The target was a thioredoxin-like domain-containing protein from an unclassified Brevundimonas.

Target sequence: MLHSRREIVAGLGAAAVVPDTPRDFGGLAGQSHLRLGRSGPVAARLETSVDFLLIYYGAAWCGPCRIFMPTLKAAYPSLAGGRHRTEVVYVGDDNSHAATLDYASQTGMPWLIAPHAMARRSRFLSRLRGRSLPGMVLLNRNGGIETTSWARPDDSRPYQALERILAKVR

Starting minibinder sequence: MKKKRKELEKELKKLFKEFLDNVESSIEHTKEMLDEADDDDDDDDEDEIIKDAIDLLKVIFKNFLKQVKKAIKKYA

Structure prediction before any mutation:
Amino acid sequence: MLHSRREIVAGLGAAAVVPDTPRDFGGLAGQSHLRLGRSGPVAARLETSVDFLLIYYGAAWCGPCRIFMPTLKAAYPSLAGGRHRTEVVYVGDDNSHAATLDYASQTGMPWLIAPHAMARRSRFLSRLRGRSLPGMVLLNRNGGIETTSWARPDDSRPYQALERILAKVR
Amino acid sequence: MKKKRKELEKELKKLFKEFLDNVESSIEHTKEMLDEADDDDDDDDEDEIIKDAIDLLKVIFKNFLKQVKKAIKKYA
Repeated sequence: MLHSRREIVAGLGAAAVVPDTPRDFGGLAGQSHLRLGRSGPVAARLETSVDFLLIYYGAAWCGPCRIFMPTLKAAYPSLAGGRHRTEVVYVGDDNSHAATLDYASQTGMPWLIAPHAMARRSRFLSRLRGRSLPGMVLLNRNGGIETTSWARPDDSRPYQALERILAKVR
Repeated sequence: MKKKRKELEKELKKLFKEFLDNVESSIEHTKEMLDEADDDDDDDDEDEIIKDAIDLLKVIFKNFLKQVKKAIKKYA
């Protein structure tokens, strides 16, 4: 059943554009991301079989993010191979696309990487995050928030959020 | 000596093929990003996407050169 134009406009507020693509993870499923391949970054899209999308907000310059990374990497097999298949997308507050890609390569990120232009300009991604890093938001397919690490904009609790996320999707 | 040179040639041809595949993938990715920006009618988005495309190509080339250097060290 197609939603009415009136319904979509009301849901988007002052939106001037209505996307033609299905509403998968707030439109993220229809966008081209990157993933580290054998010979460097390659274009990649969110697979249609994914049940949840975990947005991981960080930055190369962020010390606490670098400290948290091994914990998230250790969890990734349980997220990707769990009962409810969960993909991860890194959304970086990095200074350039090169900075994002260098950080992903240095840390061996096994998940999707948002292009720098997407990370900077997406109002959807911007509205989901708080002010402190690292942070995480677990999305359902409709783009709704299942879990957020931010108790308040300046108070992100990524370890507690990851524990809750694993309990939900494993 | 001739055996090592043949192995180096084989490895370099493989690396070039992988490099070309990565460049093609990056071009398709950039086209998709630009197509999405056209829908938003924002010229500043396109300039940033082009800058990002150059950054991506730089990384692909840097990785290729690293692999070539490694292959030369291995078979030289």

All structures and binding outcomes reported here were computed, and none was measured in an assay.

## Variant 1: S25W+N63H

The S25W+N63H variant showed poorer predicted binding than the starting design, which remained the current lead. The mutations lay in binder helices 1 and 2, respectively. Neither design could be placed reliably on the target, so contacts offered no explanation.

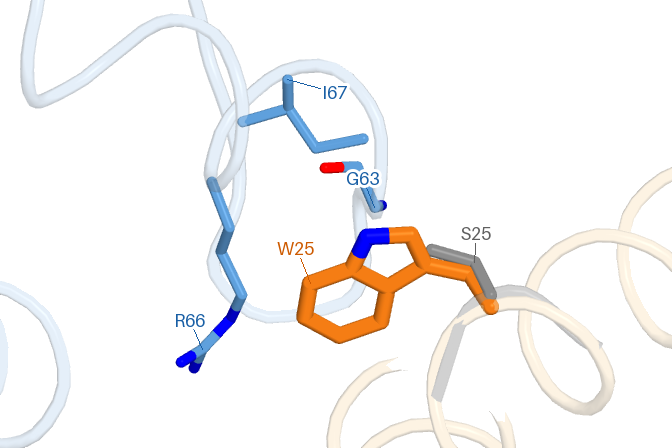
S25W near target G63, R66 and I67, with the earlier binder laid onto the new pose, the old side chain gray, the new one orange and target residues blue. Here and below, any dashes link polar atoms that lie close in one sampled model; a bond that most other predictions lack is treated as absent in the text.

## Variant 2: M33A

Under M33A, the predicted affinity moved downward, and the mutation was dropped. Alanine removed most of a long hydrophobic side chain from helix 1, but with the binding mode still uncertain, the loss could not be traced to a contact.

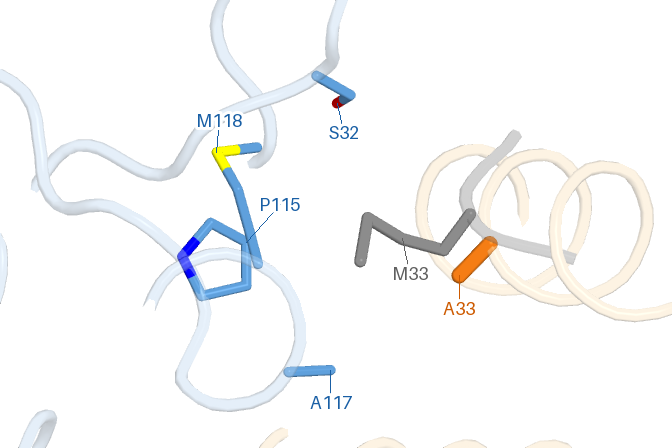
M33A with target S32, P115, A117 and M118.

## Variant 3: E36Q+N63Q

With E36Q+N63Q, the binder was expected to bind more tightly, and it became the current lead. A well-defined pose emerged: Q36 in helix 1 grazed target G30 and Q31, while Q63 in helix 2 rested against target loop residues S39 and G40. Removing a charge at position 36 or lengthening the amide side chain at 63 could each have helped.

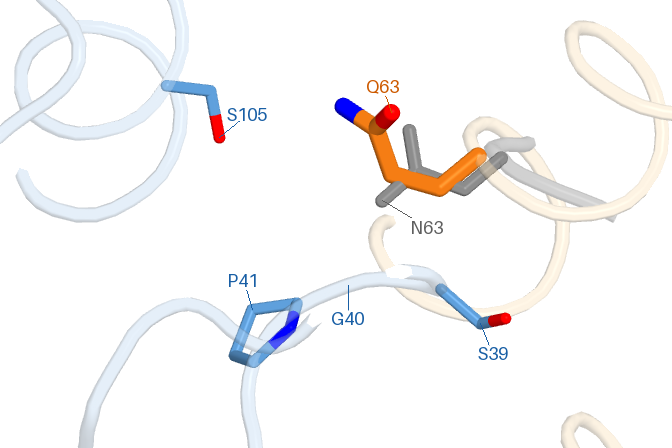
N63Q with target S39, G40, P41 and S105.

## Variant 4: E18P+I60R

Once E18P+I60R was introduced, the design became a far weaker predicted binder and was discarded. E18 in helix 1 had formed a salt bridge with target R38 and a hydrogen bond to S39, and I60 in helix 2 had brushed target P41. The variant lacked a reliable pose. Proline may have disturbed the helix, or arginine may have fitted poorly beside the nonpolar P41.

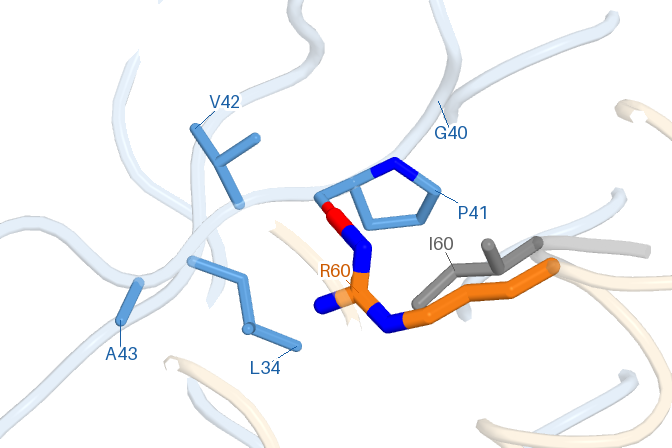
I60R with target L34, G40, P41, V42 and A43.

## Variant 5: I49N+D52E

Owing to I49N+D52E, the modelled complex weakened sharply, and the current lead stood. In helix 2, I49 had lightly touched target A117, while D52 had lain against target H97 and hydrogen-bonded to the A117 backbone. No dependable pose remained. Glutamate preserved the charge, so its extra length, or the polarity introduced at 49, was a plausible cause.

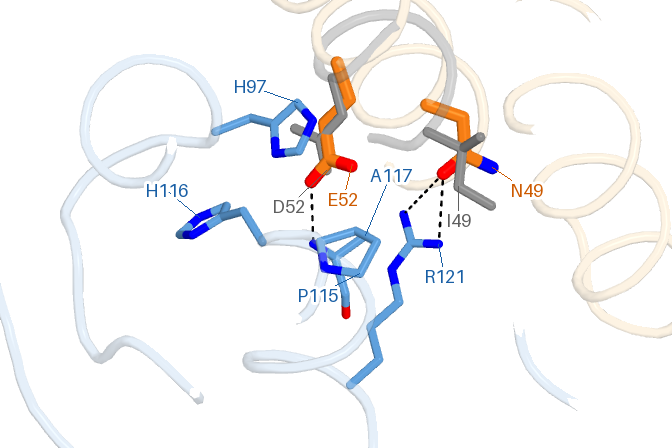
I49N+D52E with target H97, P115, H116, A117 and R121.

## Variant 6: K14I+H29R

When the binder acquired K14I+H29R, the complex was predicted to be much less stable, and neither helix 1 mutation was kept. K14 had sat near the similarly charged target R38. H29 had hydrogen-bonded to target S32 and nestled against S32, L34 and P115. The pose became uncertain, perhaps because a long arginine could not reproduce the compact ring's fit, although K14I may have contributed.

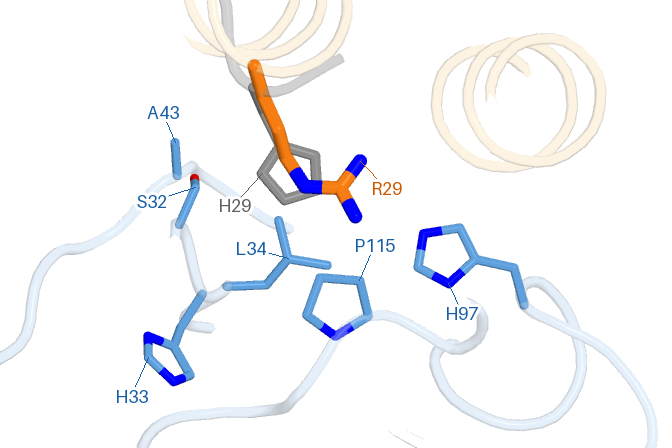
H29R with target S32, H33, L34, A43, H97 and P115.

## Variant 7: E48I

The E48I variant showed better predicted binding and became the current lead. This helix 2 position exchanged a salt bridge with target R120 for packing against target A117. Elsewhere, binder D52 gained a hydrogen bond to target H116, and binder L56 lost contact with target L101. Exposed salt bridges compete with water, so covering the alanine with a hydrophobic side chain may have been worth more.

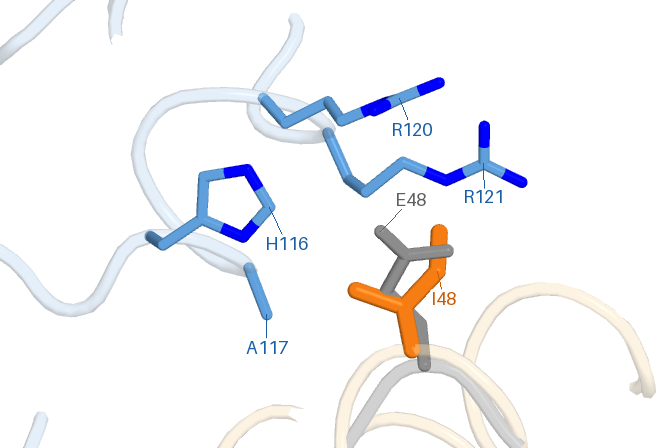
E48I with target H116, A117, R120 and R121.

## Variant 8: Q36E+D52G

Under Q36E+D52G, the computed affinity fell steeply, and the variant was rejected. Q36, here returned to its original glutamate, had only skimmed target G30 and Q31, whereas D52 had engaged target H97, H116 and A117. The binder no longer settled in a clear position. Glycine both removes the side chain and destabilizes helices, making D52G a likely but unproven cause.

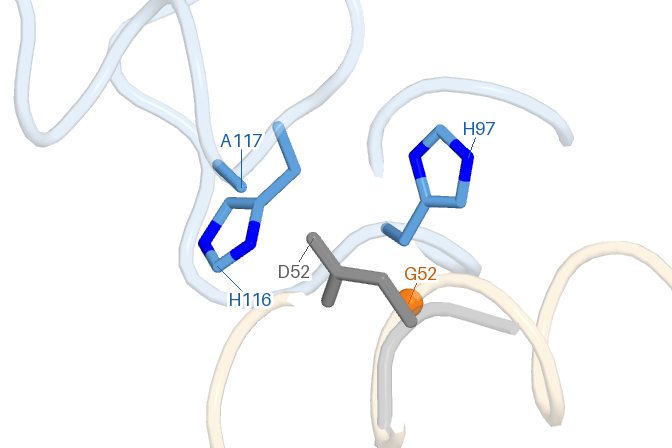
D52G with target H97, H116 and A117, the variant laid onto the earlier design's pose.

## Variant 9: D44E+D52T

With D44E+D52T, the binder was expected to bind far less tightly, so the current lead was retained. D44 in helix 2 had made no lasting target contact, which pointed tentatively to D52T as the reason the pose became unreliable. Neutral, β-branched threonine would probably mimic aspartate's hydrogen bonding poorly.

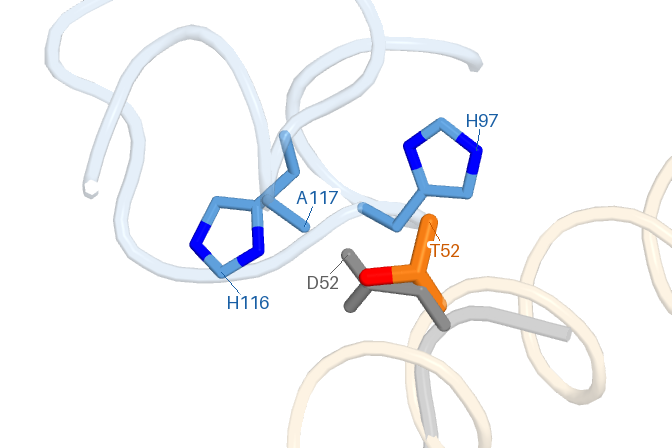
D52T superposed on the earlier design's pose, beside target H97, H116 and A117.

## Variant 10: E18V

Once E18V was introduced, the design became a weaker predicted binder and was set aside. Valine gave up the salt bridge with target R38 and the hydrogen bond to S39, keeping only a faint contact with the serine. This polar loop appeared to suit an acidic partner better than a hydrophobic one.

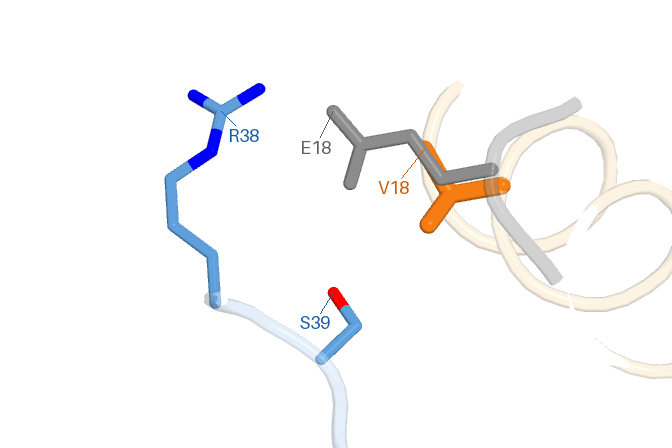
E18V with target R38 and S39.

## Variant 11: N22T+S25D

Owing to N22T+S25D, the modelled complex strengthened greatly, and this variant became the current lead. In helix 1, N22 had hydrogen-bonded to the backbone of target S39, whereas T22 packed against that residue. D25 preserved serine's hydrogen bond to the target A43 backbone and added contact with target V42.

In helix 2, L56 regained contact with target L101, and Q63 formed a hydrogen bond to the target R38 backbone. These changes suggested better seating of both helices, but neither mutation could be credited alone.

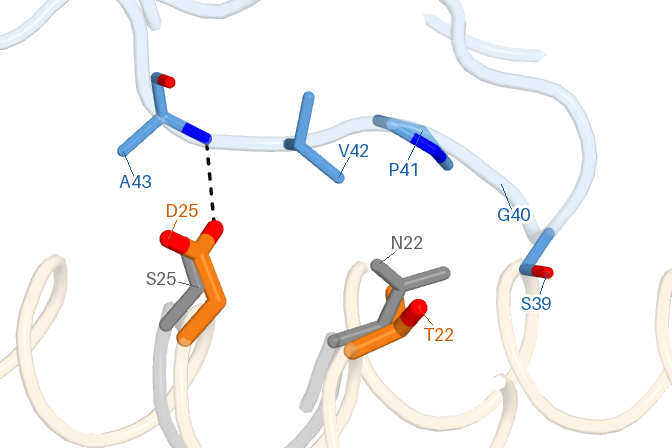
N22T+S25D with target residues S39 through A43.

## Variant 12: Q36D+D52I

When the binder acquired Q36D+D52I, the complex was predicted to be far less stable, and both mutations were dropped. No clear binding mode survived. Q36 had been marginal to the interface, so a likelier cause was that isoleucine's side chain could not replace the hydrogen bonds from D52 to target H116 and A117.

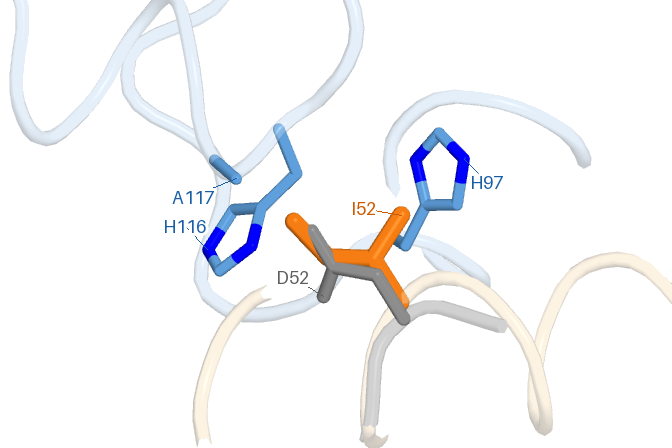
D52I superposed on the earlier design's pose, beside target H97, H116 and A117.

## Variant 13: L20K

The L20K variant showed essentially unchanged predicted binding and was not adopted. Neither leucine nor lysine at this helix 1 position contacted the target consistently, which probably explained why the added charge was tolerated.

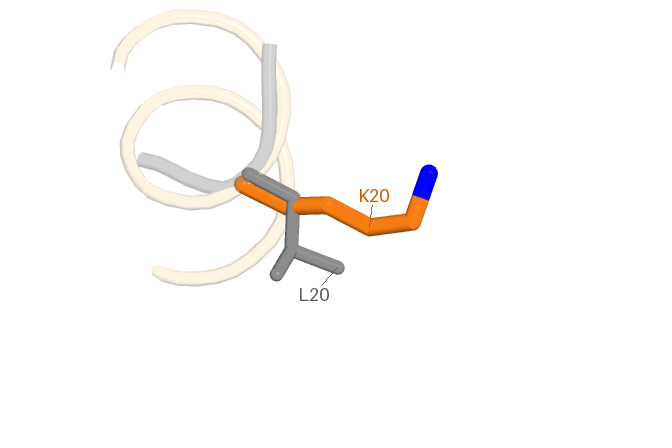
L20K, with no target residue near enough to be drawn.

## Variant 14: V68I+A76S

Under V68I+A76S, the predicted affinity scarcely moved, and the current lead stayed. Position 68 in helix 2 and position 76 in the terminal loop had no persistent target contact before or after these conservative mutations.

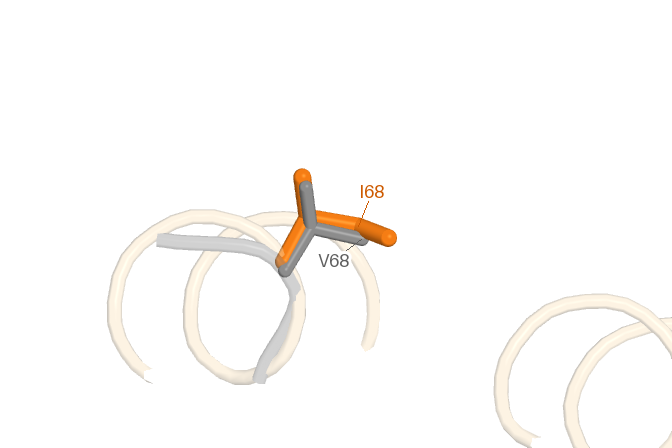
V68I, with no target residue within drawing range.

## Variant 15: D45W+D52Y

With D45W+D52Y, the binder was expected to bind much less tightly, and the variant was discarded. D45 in helix 2 had lain against target R121 and formed a salt bridge with it, while D52 had held the site around target H116. With bulky aromatics replacing both acids, the pose was ill-defined. Lost polar contacts or crowding at either position could have been responsible.

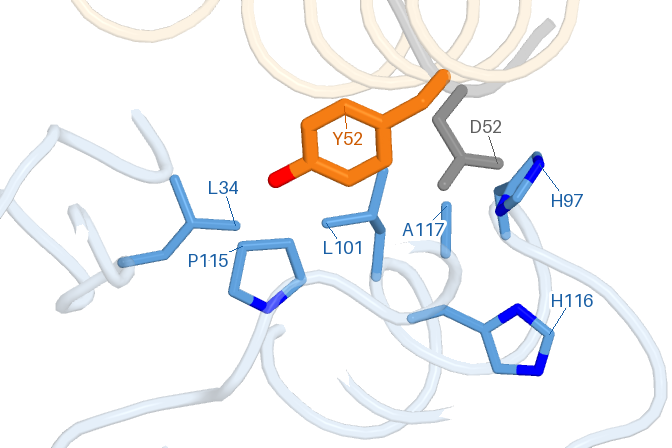
D52Y with target L34, H97, L101, P115, H116 and A117.

## Variant 16: E18D

Once E18D was introduced, the design was predicted to be neither appreciably tighter nor weaker, and E18 was retained. The shorter aspartate lost the salt bridge with target R38 and the hydrogen bond to S39, which it merely grazed. Valine had made the same contact yet fared worse, so direct contacts did not explain the difference. A negative charge near R38 may have sufficed.

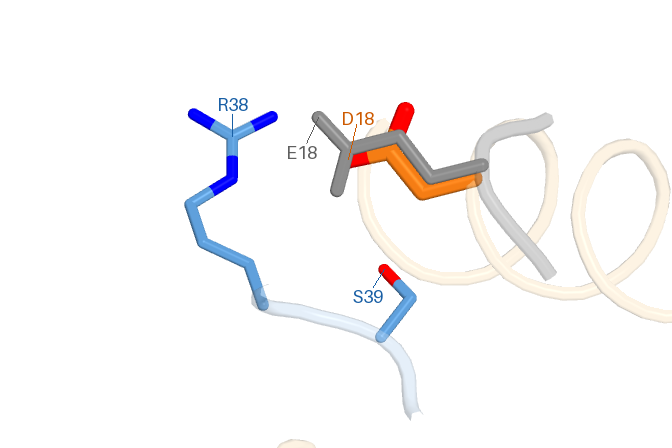
E18D with target R38 and S39.

## Variant 17: K14D+D52V

Owing to K14D+D52V, the modelled complex weakened severely, and the variant was rejected. K14D removed a positive charge near target R38, which in principle should have eased repulsion, but no trustworthy pose remained to show this. Any benefit was probably outweighed by losing the D52 hydrogen bonds to target H116 and A117.

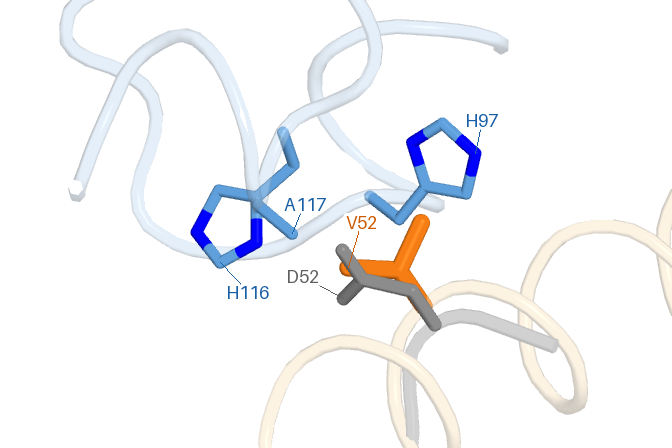
D52V superposed on the earlier design's pose, beside target H97, H116 and A117.

## Final design

The best design was variant 11, which carried N22T+S25D+E36Q+E48I+N63Q. It had a well-defined computed interface and was predicted to bind far better than the starting design.

Final sequence: MKKKRKELEKELKKLFKEFLDTVEDSIEHTKEMLDQADDDDDDDDEDIIIKDAIDLLKVIFKQFLKQVKKAIKKYA

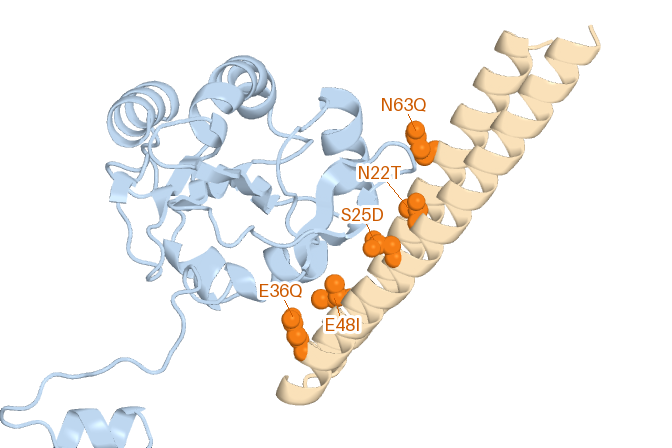
The whole final complex, with the target pale blue, the binder pale orange and the side chains that differ from the start as orange spheres.

## What the target wants from a binder

Along binder helix 1, the predictions favored mostly polar side chains: an acid at 18 near target R38, threonine at 22 against S39 together with aspartate at 25 against V42 and A43, and histidine at 29 against S32 and L34. Binder E32 paired with target R45, and binder M33 covered target P115.

Along helix 2, they favored a hydrophobic residue at 48 against target A117 and R121, aspartate at 52 beside target H97, H116 and A117, and glutamine at 63 (introduced with Q36) along the target R38–G40 loop. Binder D42, in the connecting loop, and D45 both paired with target R121. Other contacts were modelled but never probed by mutation, including binder L56 and V59 on target P41 and L101, binder D55 on target H97 and A98, and binder K62 with target D102.

The predictions argued most consistently against replacing D52. Every variant that did so fared far worse, even with glutamate, although each carried a second mutation. They also disfavored valine at 18, alanine at 33 in the starting design, and the combinations containing proline at 18, arginine at 29 or 60, or tryptophan at 45.